Engineer: This site on a thioredoxin domain-containing protein from Pseudobdellovibrionaceae combines exposed aromatic rings, open loop backbone and lysines. A binder has to cover greasy surface while satisfying the polar groups beside it. Ours is a 91-residue minibinder.

The target sequence is: MAAEFFEAYNFEQITDEEFAVKINANENADKLVCVFFWGHDCPNCEVAKKVLVDRKAEVDQLDMKWYQANIYEDFNLATRFGIFGIPIFIFFKNGKKLGKISPFPGFEPFYEAVSKLL

The starting binder is: NRLREIIRRMKEAAKKGDEREFFKLLAELQQIVLDAAGIDDEVSDKEAKRNWKNQSRRMRKLRIKVLYELVKPIDPEAAKLVIELYNVLFN

The predicted pose of the binder on its target:
Amino acid sequence: MAAEFFEAYNFEQITDEEFAVKINANENADKLVCVFFWGHDCPNCEVAKKVLVDRKAEVDQLDMKWYQANIYEDFNLATRFGIFGIPIFIFFKNGKKLGKISPFPGFEPFYEAVSKLL
Amino acid sequence: NRLREIIRRMKEAAKKGDEREFFKLLAELQQIVLDAAGIDDEVSDKEAKRNWKNQSRRMRKLRIKVLYELVKPIDPEAAKLVIELYNVLFN
């Protein structure tokens, strides 16, 4: 399940050390950026992964850049954003945080929320 | 000191099993440290409870460690109280 998600989406990993450079990269200029924070032993993370795989065709229509971070593997990034719960999707544009989605609300509310940020 | 008082009351709530008091105080603590760190986010009592109850023991430990790191630059003595809270919760 988890392996299928990361194979289907190939979300680039982002770390605390890389965060400022990647979020402000020229390739991301004026694009919606999402960082997906997840971790092991997280049933709600697995639900989110499954739903996004099942609806990949619709997700691929969103003109945005995705990153992922495993909260167990990057404590400093968790501290930077005060991550107190997973899954959480945090959205940026031109280095500015626009909002968050947590917990995962199901596909339709998720898709609607993201579409408003585009 | 308000920050120290919140953490002391959290320790007592944890010892008594007073979940309502614990989650109210957890939400207050989380909001104080987010505001102090300049992190633009809001945490309700309901969200704090959900985040805590729907996560593993390993993740709960991680949350308290994140809280420690966010409290430490505000008040190092309060951060020592977070260490004591960790011990009440997990040791």
């Amino acid at each position: 399940m988890a392996a299928e998600f990361f194979e289907a989406y190939n979300f680039e990993q982002i770390t605390d050390e890389e965060f400022a450079v990647k979020i402000n990269a020229n390739e991301n200029a004026d694009k919606l950026v999402c960082v997906f924070f997840w971790g092991h032993d997280c049933p709600n993370c697995e639900v989110a992964k499954k739903v996004l795989v099942d609806r990949k065709a619709e997700v691929d229509q969103l003109d945005m850049k995705w990153y992922q971070a495993n909260i167990y593997e990057d404590f400093n990034l968790a501290t930077r954003f005060g991550i107190f719960g997973i899954p959480i999707f945090i959205f940026f544009k031109n280095g500015k945080k626009l909002g968050k989605i947590s917990p995962f609300p199901g596909f339709e509310p998720f898709y609607e929320a993201v579409s408003k940020l585009l | 000191n308000r920050l120290r008082e919140i953490i002391r009351r959290m320790k007592e709530a944890a010892k008594k099993g007073d979940e309502r008091e614990f989650f109210k105080l957890l939400a207050e603590l989380q909001q104080i440290v987010l505001d102090a760190a300049g992190i633009d986010d809001e945490v309700s009592d309901k969200e704090a409870k959900r985040n805590w109850k729907n996560q593993s023991r390993r993740m709960r430990k991680l949350r308290i460690k994140v809280l420690y790191e966010l409290v430490k630059p505000i008040d190092p003595e309060a951060a020592k109280l977070v260490i004591e809270l960790y011990n009440v919760l997990f040791n």

Analyst: All structures and binding effects here are inferred by computation, not observed. Initially, the binder's fourth helix lies across target Ile71, Tyr72, Phe75, Thr79 and Phe84. Its second helix also meets Phe84, and the following loop reaches target Phe81, Lys97 and Lys100.

Engineer: With that as the current lead, is threonine in place of Leu70 likely to harm binding?

Analyst: Yes, it is predicted to be very harmful. Leu70, on the binder's fourth helix, rests against target Thr79, and with threonine no reliable binding pose emerges. A shorter, more polar side chain probably covers this spot poorly.

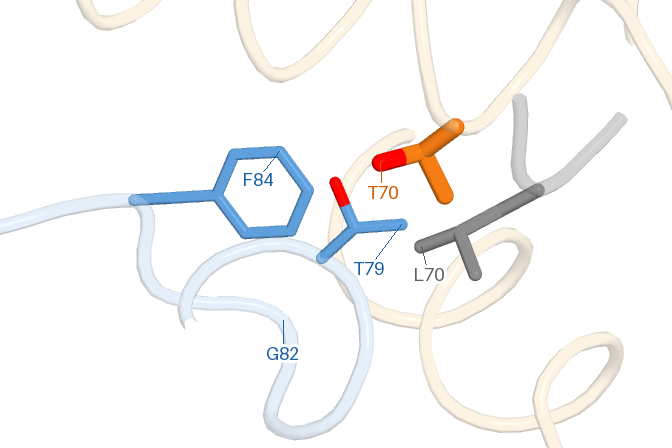
Threonine in place of Leu70 near target Thr79, Gly82 and Phe84, with the old side chain gray, the new one orange and target residues blue. Dashes in these pictures mark polar contacts in a single prediction; the text follows the consensus of the predictions, so the two can differ.

Engineer: Does the design with tyrosine in place of Leu70 lose affinity?

Analyst: Yes, predicted affinity falls sharply. Where leucine meets target Thr79, tyrosine leaves the binder's placement uncertain. Its rigid ring may be too bulky here.

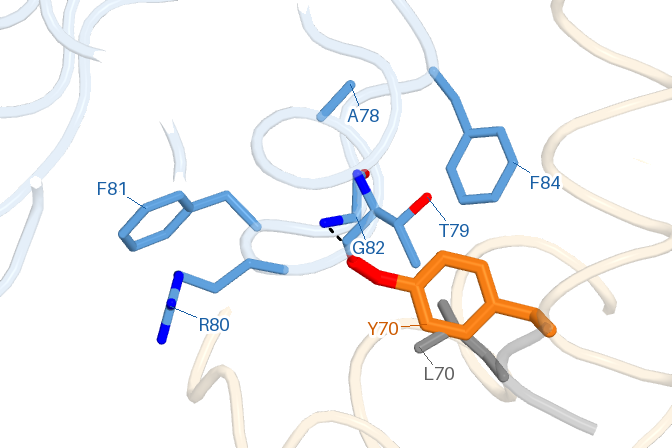
Tyrosine in place of Leu70, with target Thr79, Phe81 and Phe84.

Engineer: What verdict would you give lysine in place of Arg58?

Analyst: Unfavourable; predicted binding goes down. Both side chains lie against target Tyr72 from the fourth helix, and binder Leu70 gains contact with target Phe84. The charge is unchanged, so arginine's flat guanidinium group may simply suit the ring better.

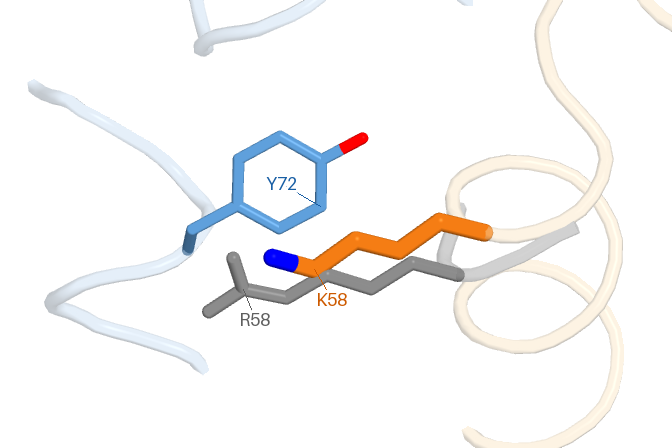
Lysine in place of Arg58, beside target Tyr72.

Engineer: Is leucine in place of Val66 likely to be harmful?

Analyst: Yes, binding is expected to weaken. Valine sits against target Phe75 and Phe84. Leucine keeps both and adds target Thr79 and Ile83, so contacts alone don't explain the loss. It may crowd the middle of the fourth helix.

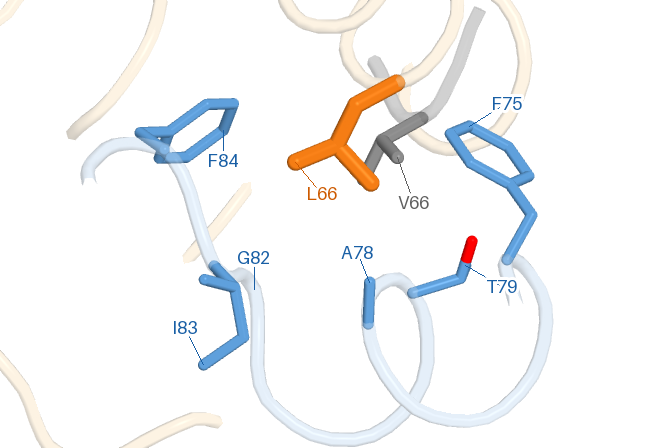
Leucine in place of Val66, among target Phe75, Thr79, Ile83 and Phe84.

Engineer: Does glycine in place of Lys65 cost affinity?

Analyst: No, predicted affinity is about the same. This fourth-helix lysine leans on target Phe75, which glycine hardly reaches, while binder Val66 picks up target Ala78. The lysine seems dispensable, but the mutation isn't carried forward.

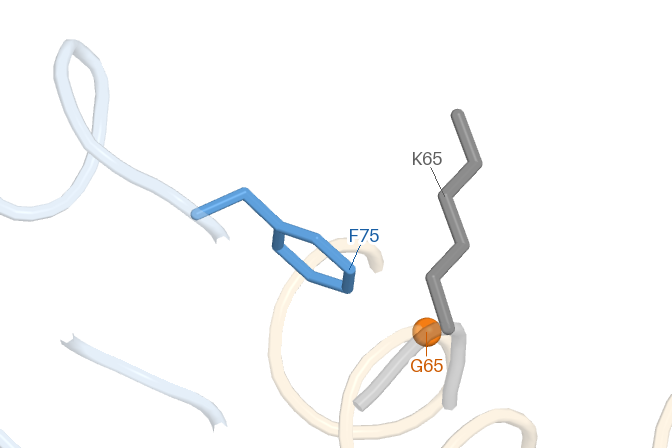
Glycine in place of Lys65, beside target Phe75.

Engineer: What is your verdict on tryptophan in place of both Gln30 and Asp40, with glutamine in place of binder Asp41?

Analyst: Very unfavourable; computed binding drops steeply. In the current lead, second-helix Gln30 touches target Phe84. In the binder's loop, Asp40 has a backbone hydrogen bond with target Lys97, and Asp41 a salt bridge with target Lys100. The variant has no dependable pose. Removing acids near lysines could hurt, but no single mutation can be blamed.

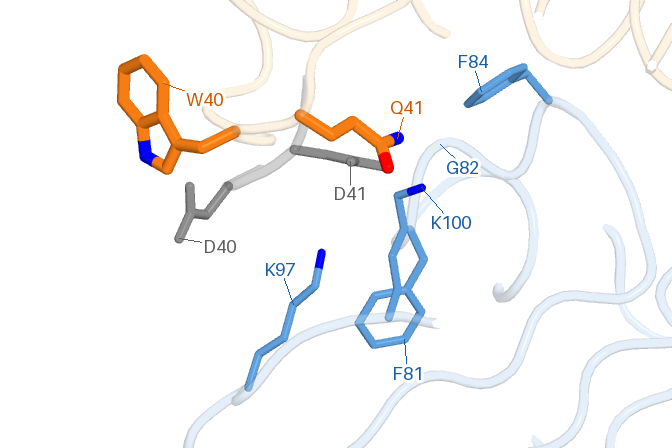
Glutamine in place of binder Asp41 and tryptophan in place of Asp40, near target Phe81, Lys97 and Lys100.

Engineer: Is arginine in place of Gln30 likely to harm binding?

Analyst: Yes, severely, by prediction. Glutamine lies against target Phe84, whereas arginine yields no convincing complex. A longer, charged side chain may be hard to fit beside that ring.

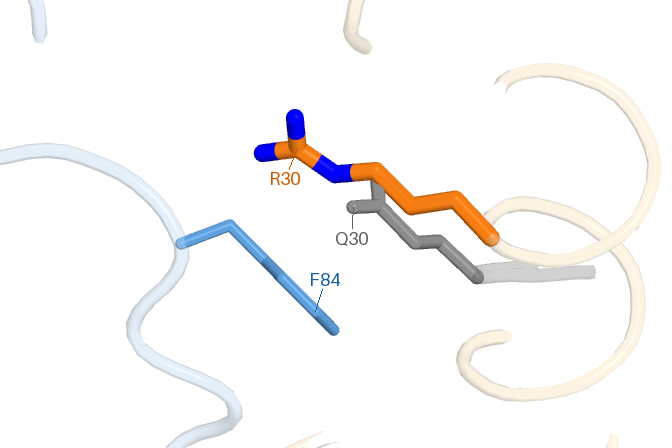
Arginine in place of Gln30, beside target Phe84.

Engineer: Is affinity lost with phenylalanine in place of Leu34, glutamate in place of binder Asp41 and arginine in place of Gln55?

Analyst: Yes, the predicted loss is large. Beforehand, second-helix Leu34 contacts target Phe84, binder Asp41 pairs with target Lys100, and the binder's loop residue Gln55 only grazes Phe84. The variant can't be placed reliably. Each replacement is larger, so crowding is plausible, but their effects can't be separated.

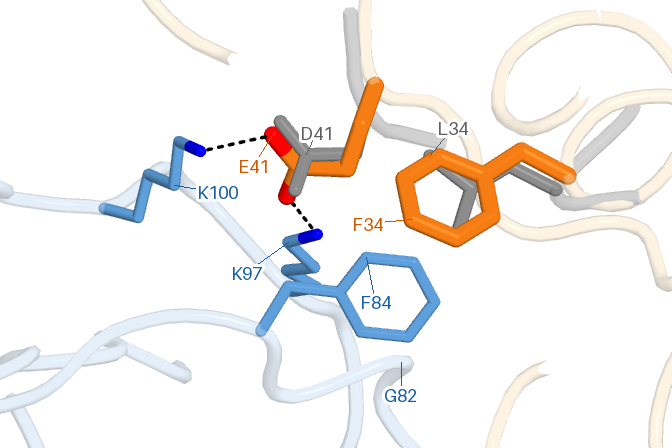
Glutamate in place of binder Asp41 and phenylalanine in place of Leu34, with target Phe84, Lys97 and Lys100.

Engineer: How would you judge tyrosine in place of Gln30?

Analyst: Very unfavourable; modelled binding goes far down. Tyrosine still meets target Phe84, binder Leu70 joins it there, and binder Asp41 gains a salt bridge to target Lys97. Those contacts don't account for the drop. As with arginine, extra bulk may be the trouble.

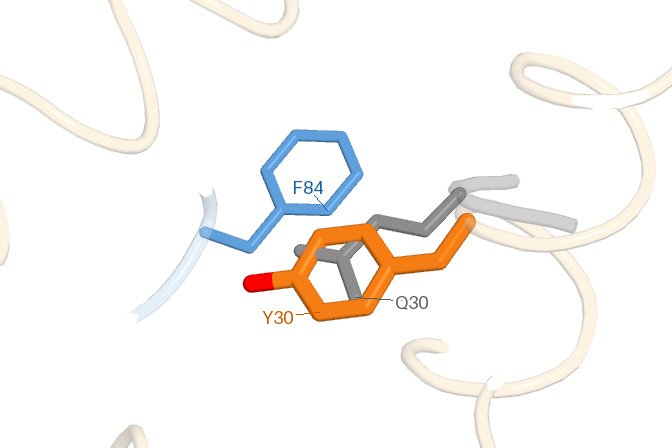
Tyrosine in place of Gln30, beside target Phe84.

Engineer: Is phenylalanine in place of Ile39 likely to hurt?

Analyst: Yes, it is predicted to weaken binding. This loop position keeps its contact with target Phe81 and adds target Arg80. Binder Asp41 gains a salt bridge to target Lys97, but Asp40 loses its backbone hydrogen bond to that lysine, suggesting that the ring shifts the loop.

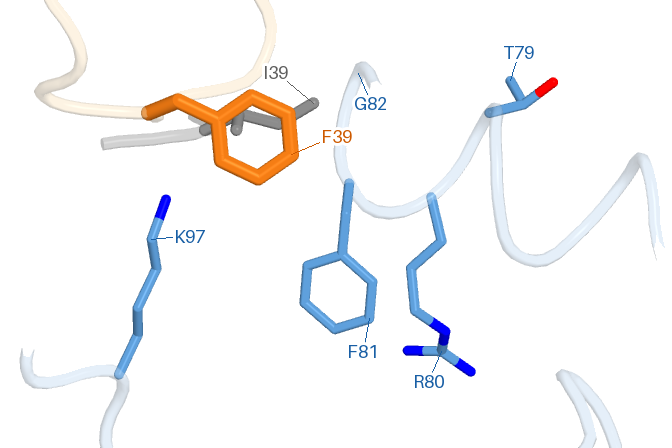
Phenylalanine in place of Ile39, near target Arg80, Phe81 and Lys97.

Engineer: Does the design with serine in place of Leu70 lose affinity?

Analyst: Yes, a great deal in the prediction. Serine scarcely reaches target Thr79, and binder Lys65 and Glu69 come away from target Phe75. New contacts, including a salt bridge from binder Arg58 to the target's own Asp41, don't compensate. Leucine may help seat the whole fourth helix.

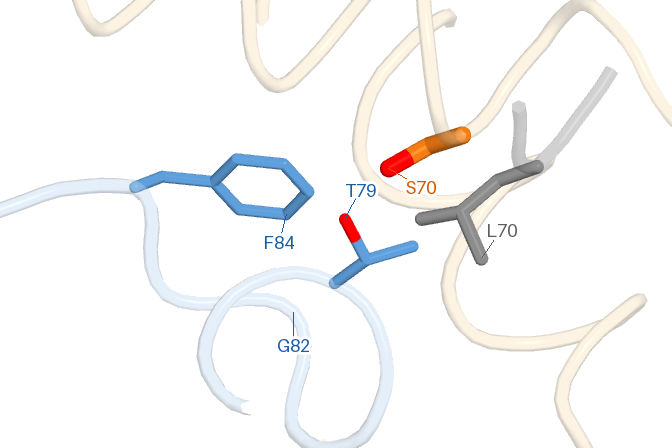
Serine in place of Leu70, with target Thr79, Gly82 and Phe84.

Engineer: What verdict does methionine in place of Leu70 get?

Analyst: Neutral; predicted binding is roughly flat. Methionine trades target Thr79 for Gly82 and Phe84. Alongside threonine, tyrosine and serine, this suggests that a medium-sized, nonpolar side chain matters more than its exact partner. The starting design remains the current lead.

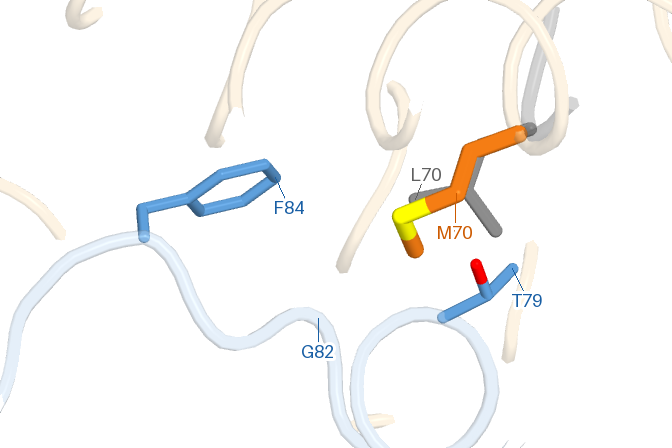
Methionine in place of Leu70, with target Thr79, Gly82 and Phe84.

Engineer: Is it likely harmful to combine arginine in place of Gln30, isoleucine in place of Ser56 and glutamine in place of Leu62?

Analyst: Yes, the expected harm is large. In the current lead, loop residue Ser56 skims target Tyr72, and fourth-helix Leu62 nestles among target Ile71, Tyr72 and Phe75. The variant has no trustworthy pose. A polar amide may suit that patch poorly, but the arginine mutation is very damaging alone, so the others' effects are unknown.

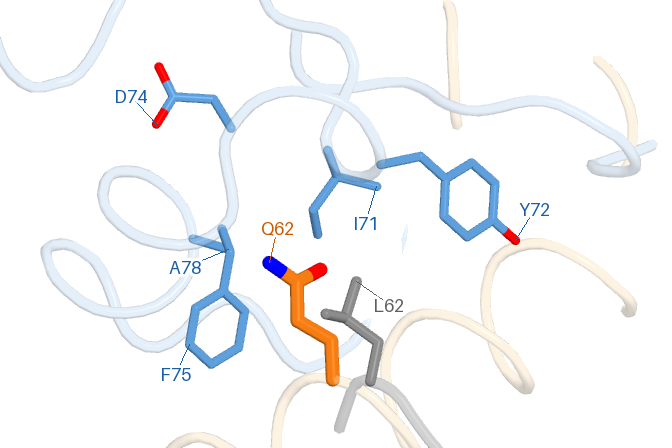
Glutamine in place of Leu62, overlaid on the current lead's pose, with target Ile71, Tyr72 and Phe75.

Engineer: Does tryptophan in place of Met59 lose affinity?

Analyst: Yes, computed affinity falls a long way. Methionine, on the fourth helix, fits against target Ile71, Tyr72 and Ile86. Tryptophan exchanges Ile86 for target Ile83, Phe84 and Gly85, while binder Leu62 loses target Ile71. The rigid ring probably disturbs a fit that flexible methionine allows.

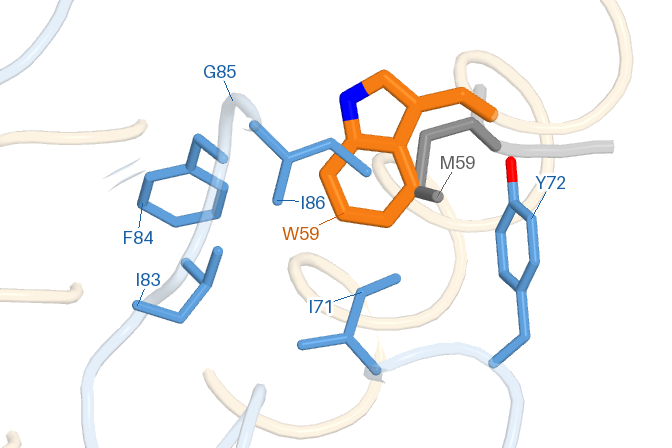
Tryptophan in place of Met59, among target Ile71, Tyr72, Phe84 and Ile86.

Engineer: What verdict would you give arginine in place of Lys65, methionine in place of Leu67 and proline in place of Leu70?

Analyst: Very unfavourable; predicted binding drops sharply. The original residues meet target Phe75, Phe84 and Thr79 respectively, and the variant's placement is unresolved. Proline lacks the backbone hydrogen that a helix uses for bonding, which makes it a suspect, though its effect isn't isolated.

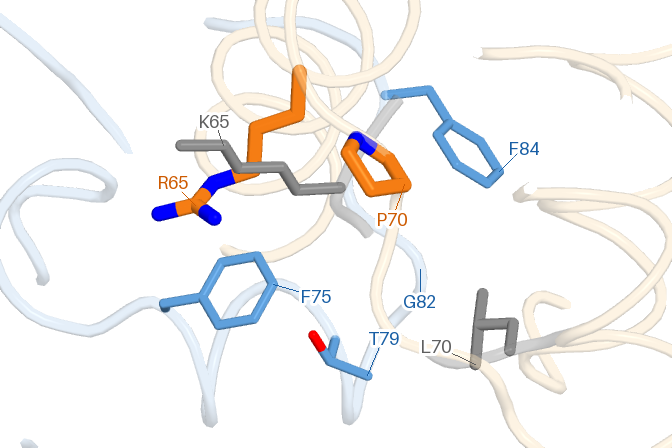
Proline in place of Leu70 and arginine in place of Lys65, overlaid on the current lead's pose, with target Phe75, Thr79 and Phe84.

Engineer: Is aspartate in place of Asn51 likely to harm binding?

Analyst: No, it is predicted to be beneficial. Asparagine, on the third helix, rests on target Gly85, while aspartate only brushes Phe84 and Gly85. However, binder Gln55 gains a hydrogen bond to the backbone of target Phe84. The benefit may therefore be indirect, with a nearby residue satisfying an exposed polar group. This design becomes the current lead.

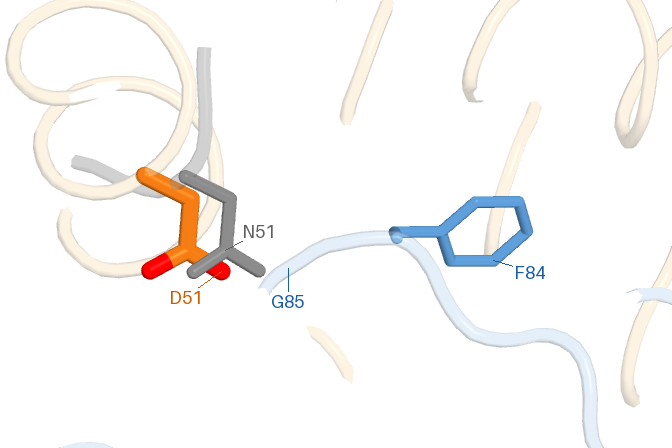
Aspartate in place of Asn51, near target Phe84 and Gly85.

Engineer: On that background, does phenylalanine in place of Leu62 lose affinity?

Analyst: No, it gains predicted affinity. The ring keeps target Ile71, Tyr72 and Phe75 and also reaches Ala78, plausibly filling this hydrophobic patch more fully. Binder Leu70 gains target Phe84, although binder Asp40 and Glu47 lose their bonds to target Lys97 and Lys100 respectively. The mutation joins Asp51 in the current lead.

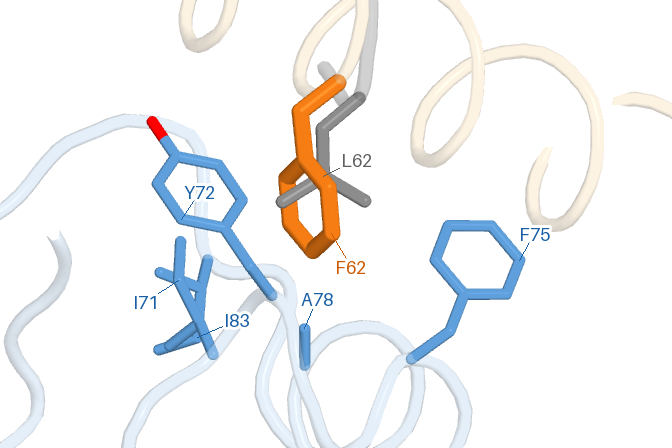
Phenylalanine in place of Leu62, among target Ile71, Tyr72, Phe75 and Ala78.

Engineer: What is your verdict on serine in place of Asn1, leucine in place of Phe62 and isoleucine in place of Arg63?

Analyst: Favourable; predicted binding goes up, and these mutations are kept. Binder position 1 has no lasting target contact either way, and restoring Leu62 gives up target Ala78. On the fourth helix, Ile63 meets target Phe84 as arginine does, but without bringing a charge. Binder Gln55 now touches target Gly85 and moves its hydrogen bond to the backbone of target Ile86. Binder Asp40 regains target Lys97, while Met59 and Leu70 leave target Phe84. Isoleucine is a plausible contributor, but no design tests it alone.

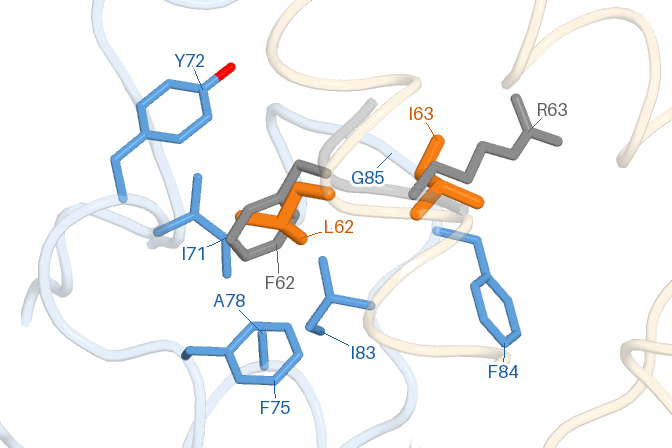
Leucine in place of Phe62 and isoleucine in place of Arg63, with target Tyr72, Phe75, Ala78 and Phe84.

Engineer: Which design is best overall?

Analyst: That last one, which has a confidently modelled interface and is predicted to bind far better than the start. It carries serine in place of Asn1, aspartate in place of Asn51 and isoleucine in place of Arg63.

Its sequence is: SRLREIIRRMKEAAKKGDEREFFKLLAELQQIVLDAAGIDDEVSDKEAKRDWKNQSRRMRKLIIKVLYELVKPIDPEAAKLVIELYNVLFN

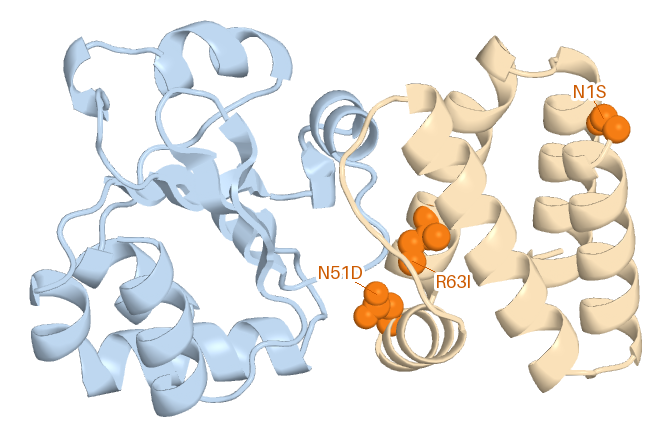
The whole final complex, with the target pale blue, the binder pale orange and the changed side chains Ser1, Asp51 and Ile63 as orange spheres.

Engineer: So what does this target want from a binder?

Analyst: The predictions favour well-fitted nonpolar side chains along the fourth helix. Target Ile71, Tyr72 and Phe75 are covered by flexible Met59, compact Val66 and leucine or phenylalanine at binder position 62, with arginine preferred over lysine at 58. Binder position 70 does best with leucine or methionine, while 65 tolerates losing its side chain. Target Phe84 is surrounded by binder Gln30, Leu34, Ile63 and Leu67, and target Phe81 is met by Ile39.

Around that core, the favoured design has Asp40 and Asp41 facing the target's lysines, and Asp51 accompanying a Gln55 that bonds to the target's loop backbone. The predictions argue against small polar residues or tyrosine at binder position 70, and against extra bulk at 30, 39, 59 and 66. At this site, a side chain that touches more of the target often gives weaker predicted binding.